Client: The target is an acetyltransferase from Paenibacillus, possibly one domain of it. The site spans several strands and the helices and loops beside them, and my binder is a 63-residue minibinder.

Target sequence: MELLLLADSEITQVMKYRDLVKWLIVEQNEIVVGVCGVMEIEPDNLEIMNIAVDPDCQGQGYAKRLIGQVMEMGRTQGYKRVWIRTGNSSLNQLALYQKCGFRMVRIERDHFIKHYQEMIYENGIWCRDQVILEAELSSKYCSSHRKHHPRTVT

Starting binder: MIEIFVRLENLKEYLSDSEVIFLLIDIYRQLLKIFESNGYDRSDIRIYIDDGVSIIEIILADD

Predicted starting complex, target first:
Amino acid sequence: MELLLLADSEITQVMKYRDLVKWLIVEQNEIVVGVCGVMEIEPDNLEIMNIAVDPDCQGQGYAKRLIGQVMEMGRTQGYKRVWIRTGNSSLNQLALYQKCGFRMVRIERDHFIKHYQEMIYENGIWCRDQVILEAELSSKYCSSHRKHHPRTVT
Amino acid sequence: MIEIFVRLENLKEYLSDSEVIFLLIDIYRQLLKIFESNGYDRSDIRIYIDDGVSIIEIILADD
């Protein structure tokens, strides 16, 4: 491990050759209970690369809160869209993302067959396709979640 | 502004992706606590972690 204190110009030069990932962290009682990794894919687009909530804390809306904060950060910083990807068999994730204002926009057929050696079986479904979902960031209308108080969302 | 650059290569040879993420968060929190205990304000500190694949900036989400 190498610990460096760097000038701004050196940091800027290193970032030219590597992707920057922002990790949003949510805590409960100073304990990390959720994380969300976000990366700029294109000047107007953010992508959520990872999202995870402590299993003991699931069902309390932490994933929804993290997604909402990514969308607000993206809106504040001038981004126009947020992307997220999941498997066709990840039904809970598909439901969560659509409840957060994402829409399915593309399917990469056989994505998991082409890129992974082991097949994943989930919800009685073989994971084959990658589903790409997109939320448009609106400056005037927030996601429907602010206007609605729907029943429980995990 | 204090900018701290931490370089941790080859972690994924030993750790799963989730284990790497939590380790990096722990490192971030420990570094932050060290600087805060020495009188530095959190707003004056930026920590960047290079895991050999990407540069990671950790952001505490608002509650």

Consultant: The structures and binding changes we discuss are computational predictions, not observations. Each mutant is built on and compared with the reference, meaning the best design so far, initially your starting binder.

Client: Does binding get worse or better with I55→K, I59→L and L60→F?

Consultant: Worse, the prediction says, so the reference stays. All three sit in the binder's third strand, where I55 nestles among target V14, M15, R18 and L20, while I59 meets target K22 and L60 meets target I25. The mutant has no reliable placement. Putting lysine's charge in a largely nonpolar patch may be costly, but the other mutations could contribute.

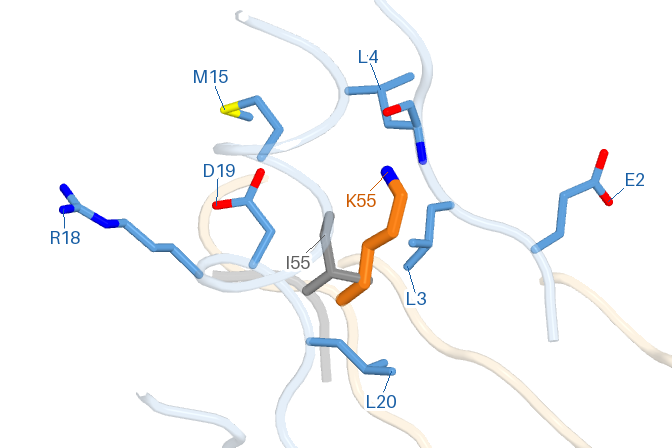
I55→K is shown with target M15, R18, D19 and L20, with the old side chain gray, the new one orange and target residues blue. Each close-up shows one of several predicted models, with close polar atoms joined by dashes; some don't hold up in repeat predictions, and the text doesn't count them.

Client: Does the mutant with D50→Y, I56→D and E57→I gain or lose affinity?

Consultant: It loses predicted affinity. In the reference, second-strand D50 forms a salt bridge with target R18, I56 rests on target W23, and E57 pairs its backbone with target V21 and W23. The new contacts are uncertain, but tyrosine cannot supply that salt bridge, and aspartate is probably a poor partner for tryptophan's ring.

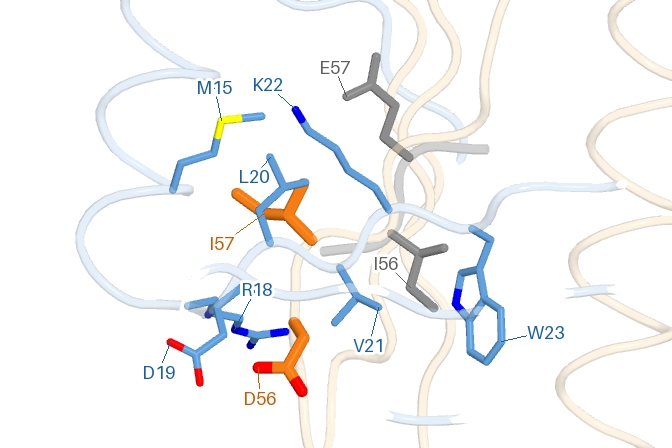
E57→I and I56→D are overlaid on the reference pose near target V21, K22 and W23.

Client: Would E3→Q with Y48→R bind less well than the reference?

Consultant: No, it is predicted to bind about as well, and the reference stays. First-strand E3 lies near the like charge of target D8, and second-strand Y48 touches target M15. Neither replacement makes a lasting contact, and the first strand loses contacts with target L4, L5 and L6. Relief from repulsion may offset those losses.

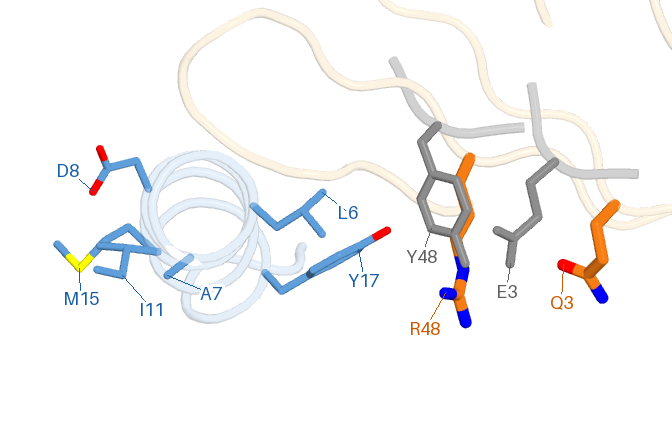
E3→Q and Y48→R appear with target D8, I11 and M15.

Client: Do F5→Y, S54→Q and A61→V improve or worsen binding?

Consultant: They improve predicted binding, and all three enter the reference. In the binder's loops, Q54 reaches target V21, which serine only grazes, and V61 keeps the backbone bond to target I25 while adding packing against target L24, I25 and Q69. First-strand Y5 retains target L6 and V14 but loses I11 and the backbone bond to L4. Fuller loop packing may explain the gain, though no mutation is isolated.

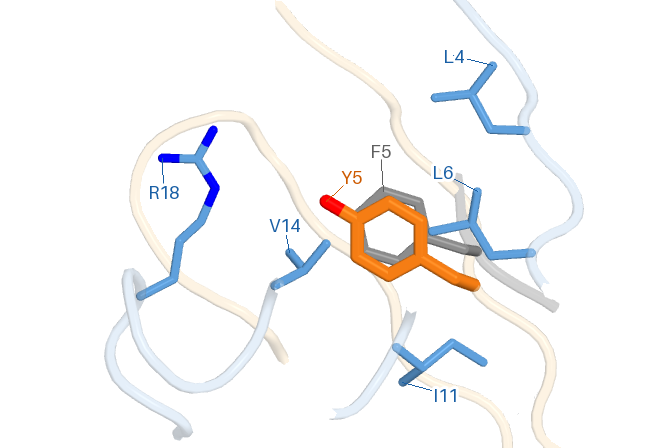
F5→Y is shown with target L4, L6, I11 and V14.

Client: Is binding worse or better with E3→K, V53→Y and I55→L?

Consultant: Far worse, by the prediction. In the reference, E3 lies against target D8 and I11, loop residue V53 skims target R18, and I55 fills the patch around target L20. The mutant cannot be placed with confidence. A bulky tyrosine might crowd the loop, but the contacts do not establish a cause.

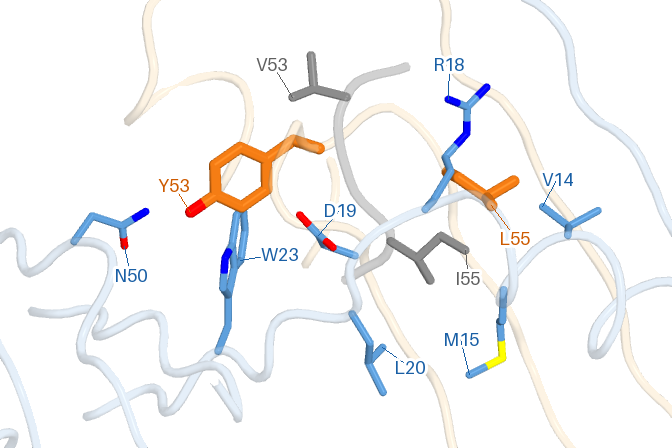
I55→L and V53→Y are overlaid on the reference pose near target V14, M15, R18 and L20.

Client: Tell me whether R7→K, I21→L and I55→L gain or lose affinity.

Consultant: Neither; predicted affinity is about unchanged, so none is kept. First-strand K7, like arginine, only brushes the target. In the binder's helix, L21 keeps target W23 and adds V35, while L55 loses target V14, M15, R18 and the backbone bond to D19. Gains and losses may cancel.

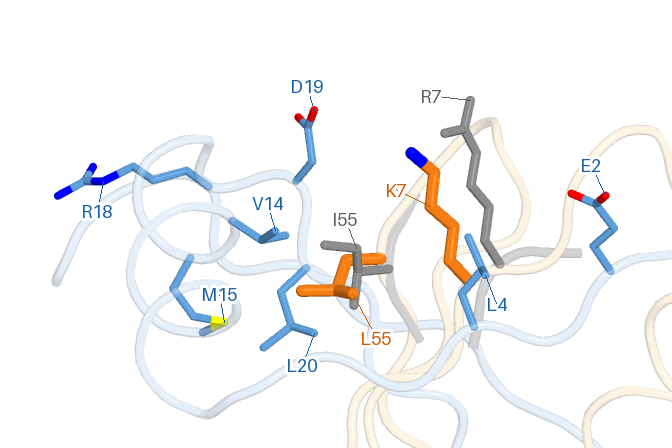
I55→L and R7→K appear with target E2, L4, V14 and L20.

Client: Would the mutant with I4→F, I59→Y and L60→R bind less well?

Consultant: Yes, less well in the prediction. First-strand I4 hardly reaches target L5, but I59 lies against target K22 and L24, and L60 against target I25. Without a dependable mutant structure, I can only infer that extra bulk or charge disturbs the third strand's fit.

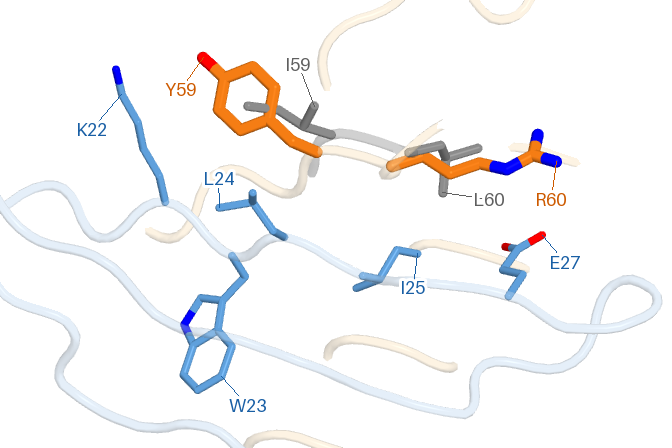
I59→Y and L60→R are shown with target K22, L24 and I25.

Client: Do E3→R, G52→K and I56→W help or hurt binding?

Consultant: They hurt predicted binding, even though R3 replaces repulsion with a salt bridge to target D8. Loop position 52 still just grazes target R18, and W56, like isoleucine, touches target W23. However, binder L24 loses target W23, and binder Y48 loses target I11. The large tryptophan may displace neighbouring packing, or the loop may need glycine's flexibility.

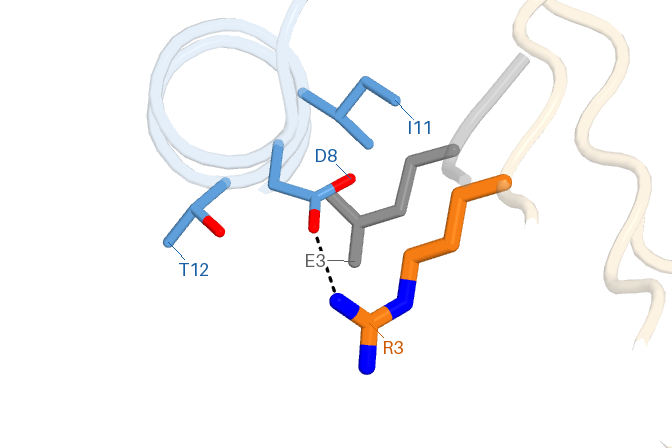
E3→R appears with target D8, I11 and T12.

Client: Does binding get worse or better with E3→K and D62→P?

Consultant: Better, as modelled, and both are carried forward. K3 forms a salt bridge with target D8 and gains a backbone hydrogen bond to target L6. Binder I4 now packs against target L3 and L5, and binder L31 against target L3. In the tail, P62 lightly touches target R65 and Q69, where aspartate has no lasting contact. A better-seated first strand is a plausible cause, though proline may contribute.

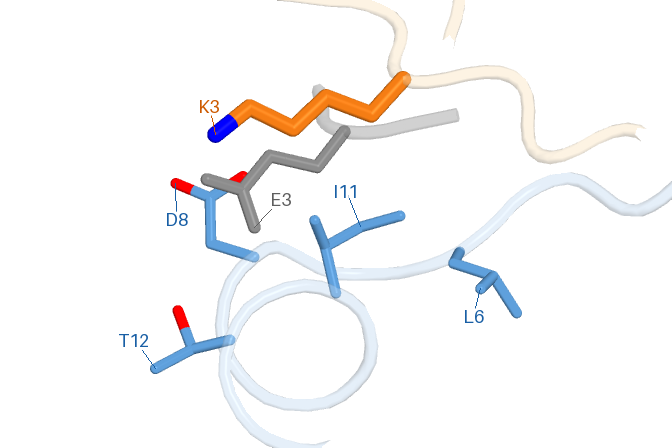
E3→K is shown with target L6, D8 and I11.

Client: Is affinity gained or lost with D50→A, E57→K and D63→E?

Consultant: A large loss is predicted, with no trustworthy binding arrangement. Alanine cannot keep D50's salt bridge to target R18. E57→K reverses a charge on the strand paired with target V21 and W23, perhaps unfavourably with target K22 nearby. D63→E keeps the charge that pairs with target R65, so it seems the mildest change.

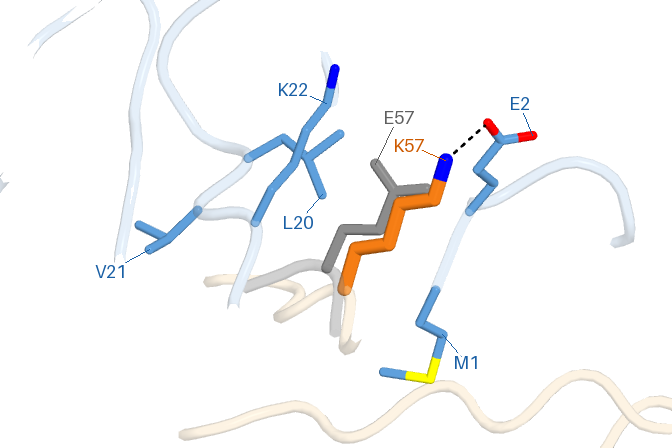
E57→K appears with target L20, V21 and K22.

Client: Would I55→L alone bind less well than the reference?

Consultant: No, it is predicted to bind better, and it becomes the reference. Here leucine keeps target V14, M15 and L20 and both backbone bonds, to target D19 and V21. It loses target R18, and other contacts disappear too, including binder D63's salt bridge, so the contacts do not explain the gain. The earlier mutants containing L55 bring no improvement, which suggests that the accompanying residues matter.

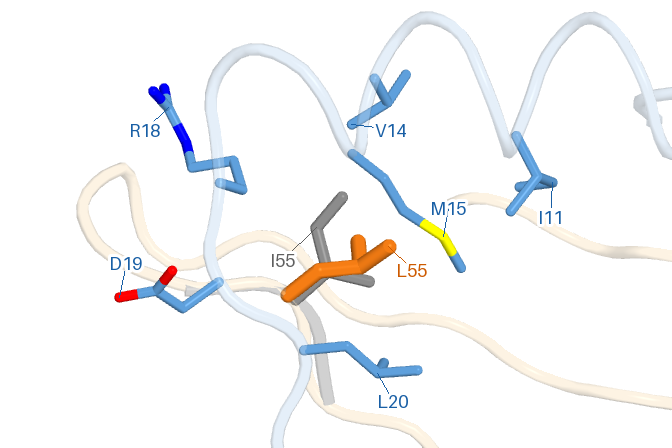
I55→L is shown with target V14, M15, D19 and L20.

Client: Do R7→K, R29→K and P62→E improve or worsen binding?

Consultant: Neither; the prediction looks neutral, and the reference stays. K7 keeps the backbone bond to target E2 and adds packing there. In the helix, K29 reproduces arginine's salt bridge with target E27 and hydrogen bond to the backbone of target E30, suggesting that either positive residue serves. E62 loses proline's backbone hydrogen bond to target R65.

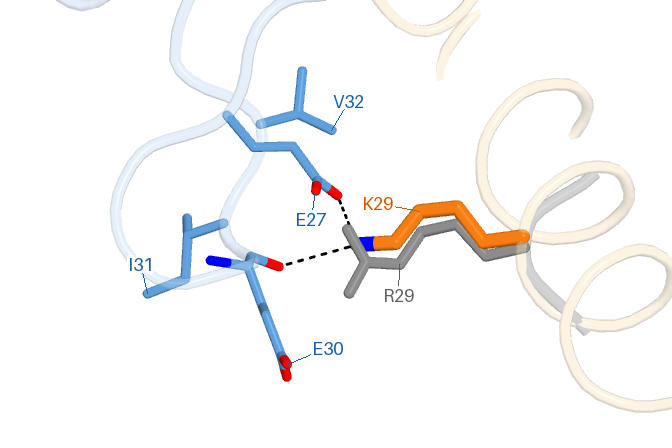
R29→K appears with target E27, E30 and V32.

Client: Is binding worse or better with K3→N, S18→E and I21→L?

Consultant: Better, according to the prediction, and all three join the reference. N3 trades the salt bridge with target D8 for a hydrogen bond, adds another to the backbone of target L6, and packs against target L6 and I11. In the helix, L21 adds target V35 to W23, and neighbouring F22 gains target V32. Position 18 has no steady contact either way. Asparagine's short polar side chain and the closer helix packing may both help.

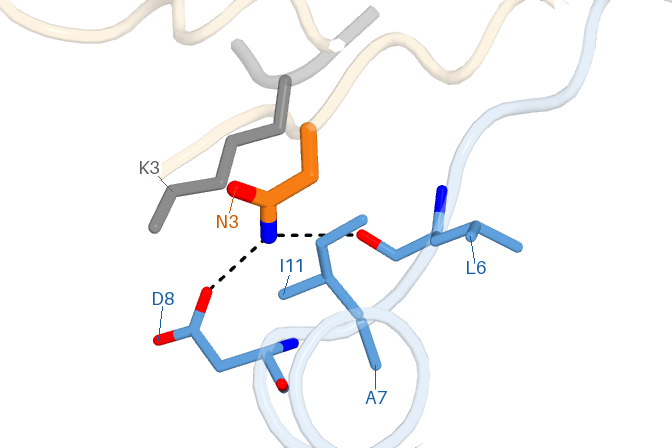
K3→N is shown with target L6, D8 and I11.

Client: Does the mutant with N3→E, R7→K and V53→K gain or lose affinity?

Consultant: It loses computed affinity. E3 keeps the backbone pairing with target L6 but gives up asparagine's extra bond there and returns a negative charge beside target D8. Binder I4 also loses target L3. K7 still bonds to target E2, and position 53 remains at the fringe of target R18, so repulsion at position 3 is the likeliest explanation.

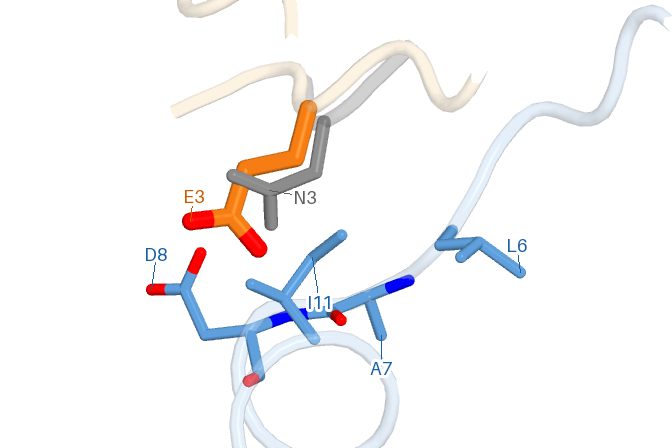
N3→E appears with target L6, D8 and I11.

Client: Would F22→K with D41→K bind less well than the reference?

Consultant: Yes, far less well by prediction, and its placement is unresolved. Helix residue F22 covers target V32, while loop residue D41 has no regular target partner. Swapping a nonpolar ring for a charge may spoil the helix packing, though the loop's charge reversal could also disturb the binder.

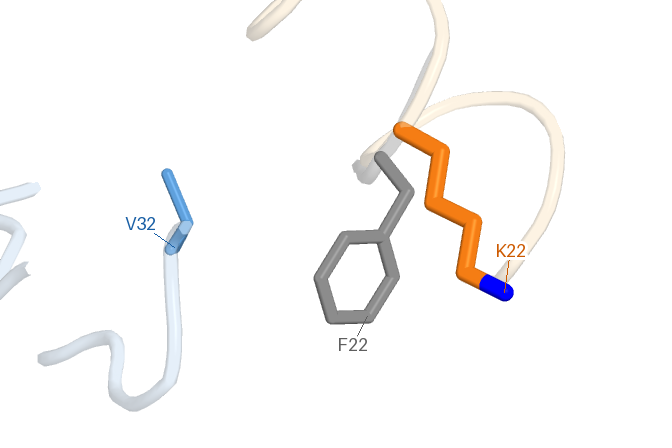
F22→K is shown with target V32.

Client: Do R29→Y, L31→P and P62→A improve or worsen binding?

Consultant: They worsen modelled binding. Y29 replaces the salt bridge to target E27 with a hydrogen bond and packing against target E27 and V32. P31 still touches target L3, while A62 loses the bond to target R65. Binder F22 loses target V32, and binder I25 loses target I25. Proline may distort the helix, and the missing charge pair may add to the cost.

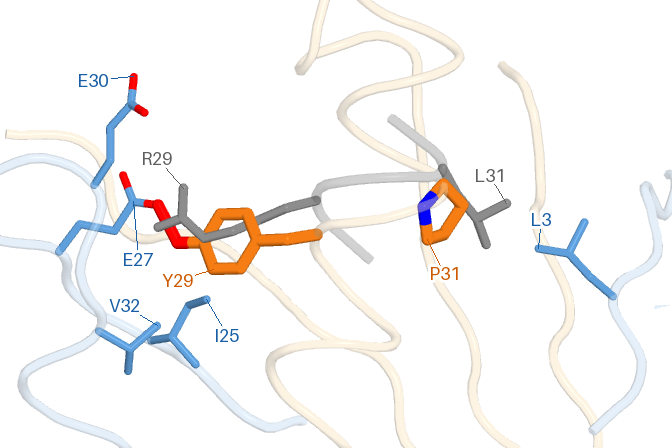
R29→Y and L31→P appear with target L3, I25, E27 and V32.

Client: Does binding get worse or better with L8→V, Q54→A and E57→I?

Consultant: Far worse, the prediction says, with no credible pose to inspect. First-strand L8 touches target M1 and Q54 touches target V21, so shorter side chains may fall short of them. E57 bonds to target V21 and W23 through its backbone, which isoleucine could also do. Every mutant replacing E57 fares worse, but always alongside other mutations, so its side chain's role is unsettled.

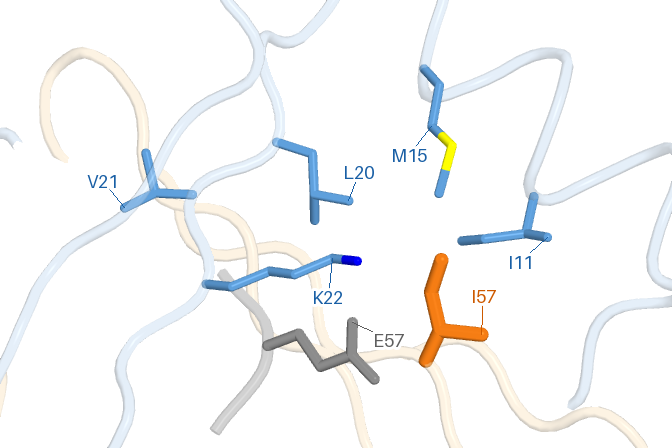
E57→I is overlaid on the reference pose near target L20, V21 and K22.

Client: Which design comes out best overall?

Consultant: The one carrying E3→N, F5→Y, S18→E, I21→L, S54→Q, I55→L, A61→V and D62→P. It is predicted to bind far better than the start, with a confidently modelled interface.

Final binder: MINIYVRLENLKEYLSDEEVLFLLIDIYRQLLKIFESNGYDRSDIRIYIDDGVQLIEIILVPD

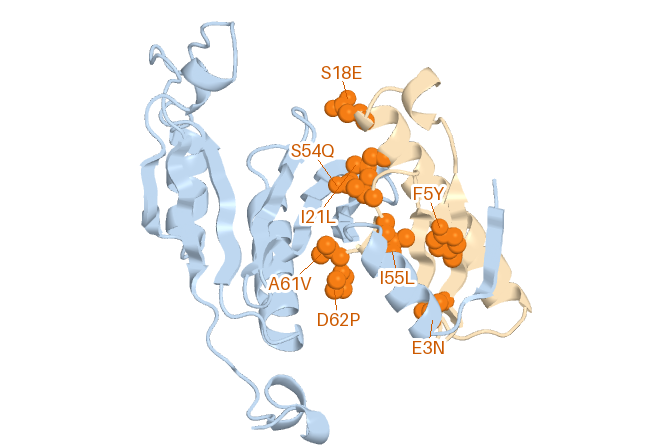
The final complex shows the target in pale blue and the binder in pale orange, with side chains that differ from the start as orange spheres.

Client: What does this target want from a binder?

Consultant: The predictions favor two stretches of backbone pairing: binder positions 3, 5 and 7 with target L6, L4 and E2, and binder positions 55, 57, 59 and 61 along target D19 to I25. Around them they favor nonpolar or aromatic side chains. Binder Y5, Y48 and L55 cover the patch formed by target I11, V14, M15 and L20; binder I59, L60 and V61 cover target L24 and I25; and binder L21, F22 and I25 meet the surface around target W23 and V32. Only leucine at 55 has its benefit shown in isolation.

For polar contacts, they favor asparagine at binder position 3 beside target D8, with lysine a reasonable alternative, aspartate at 50 facing target R18, and arginine or lysine at 29 facing target E27. Binder Q54 and E57 look worth keeping. On the evidence of combined mutations, they disfavor a negative charge at 3, charges at packing positions 22, 55, 56 and 60, and proline within the helix.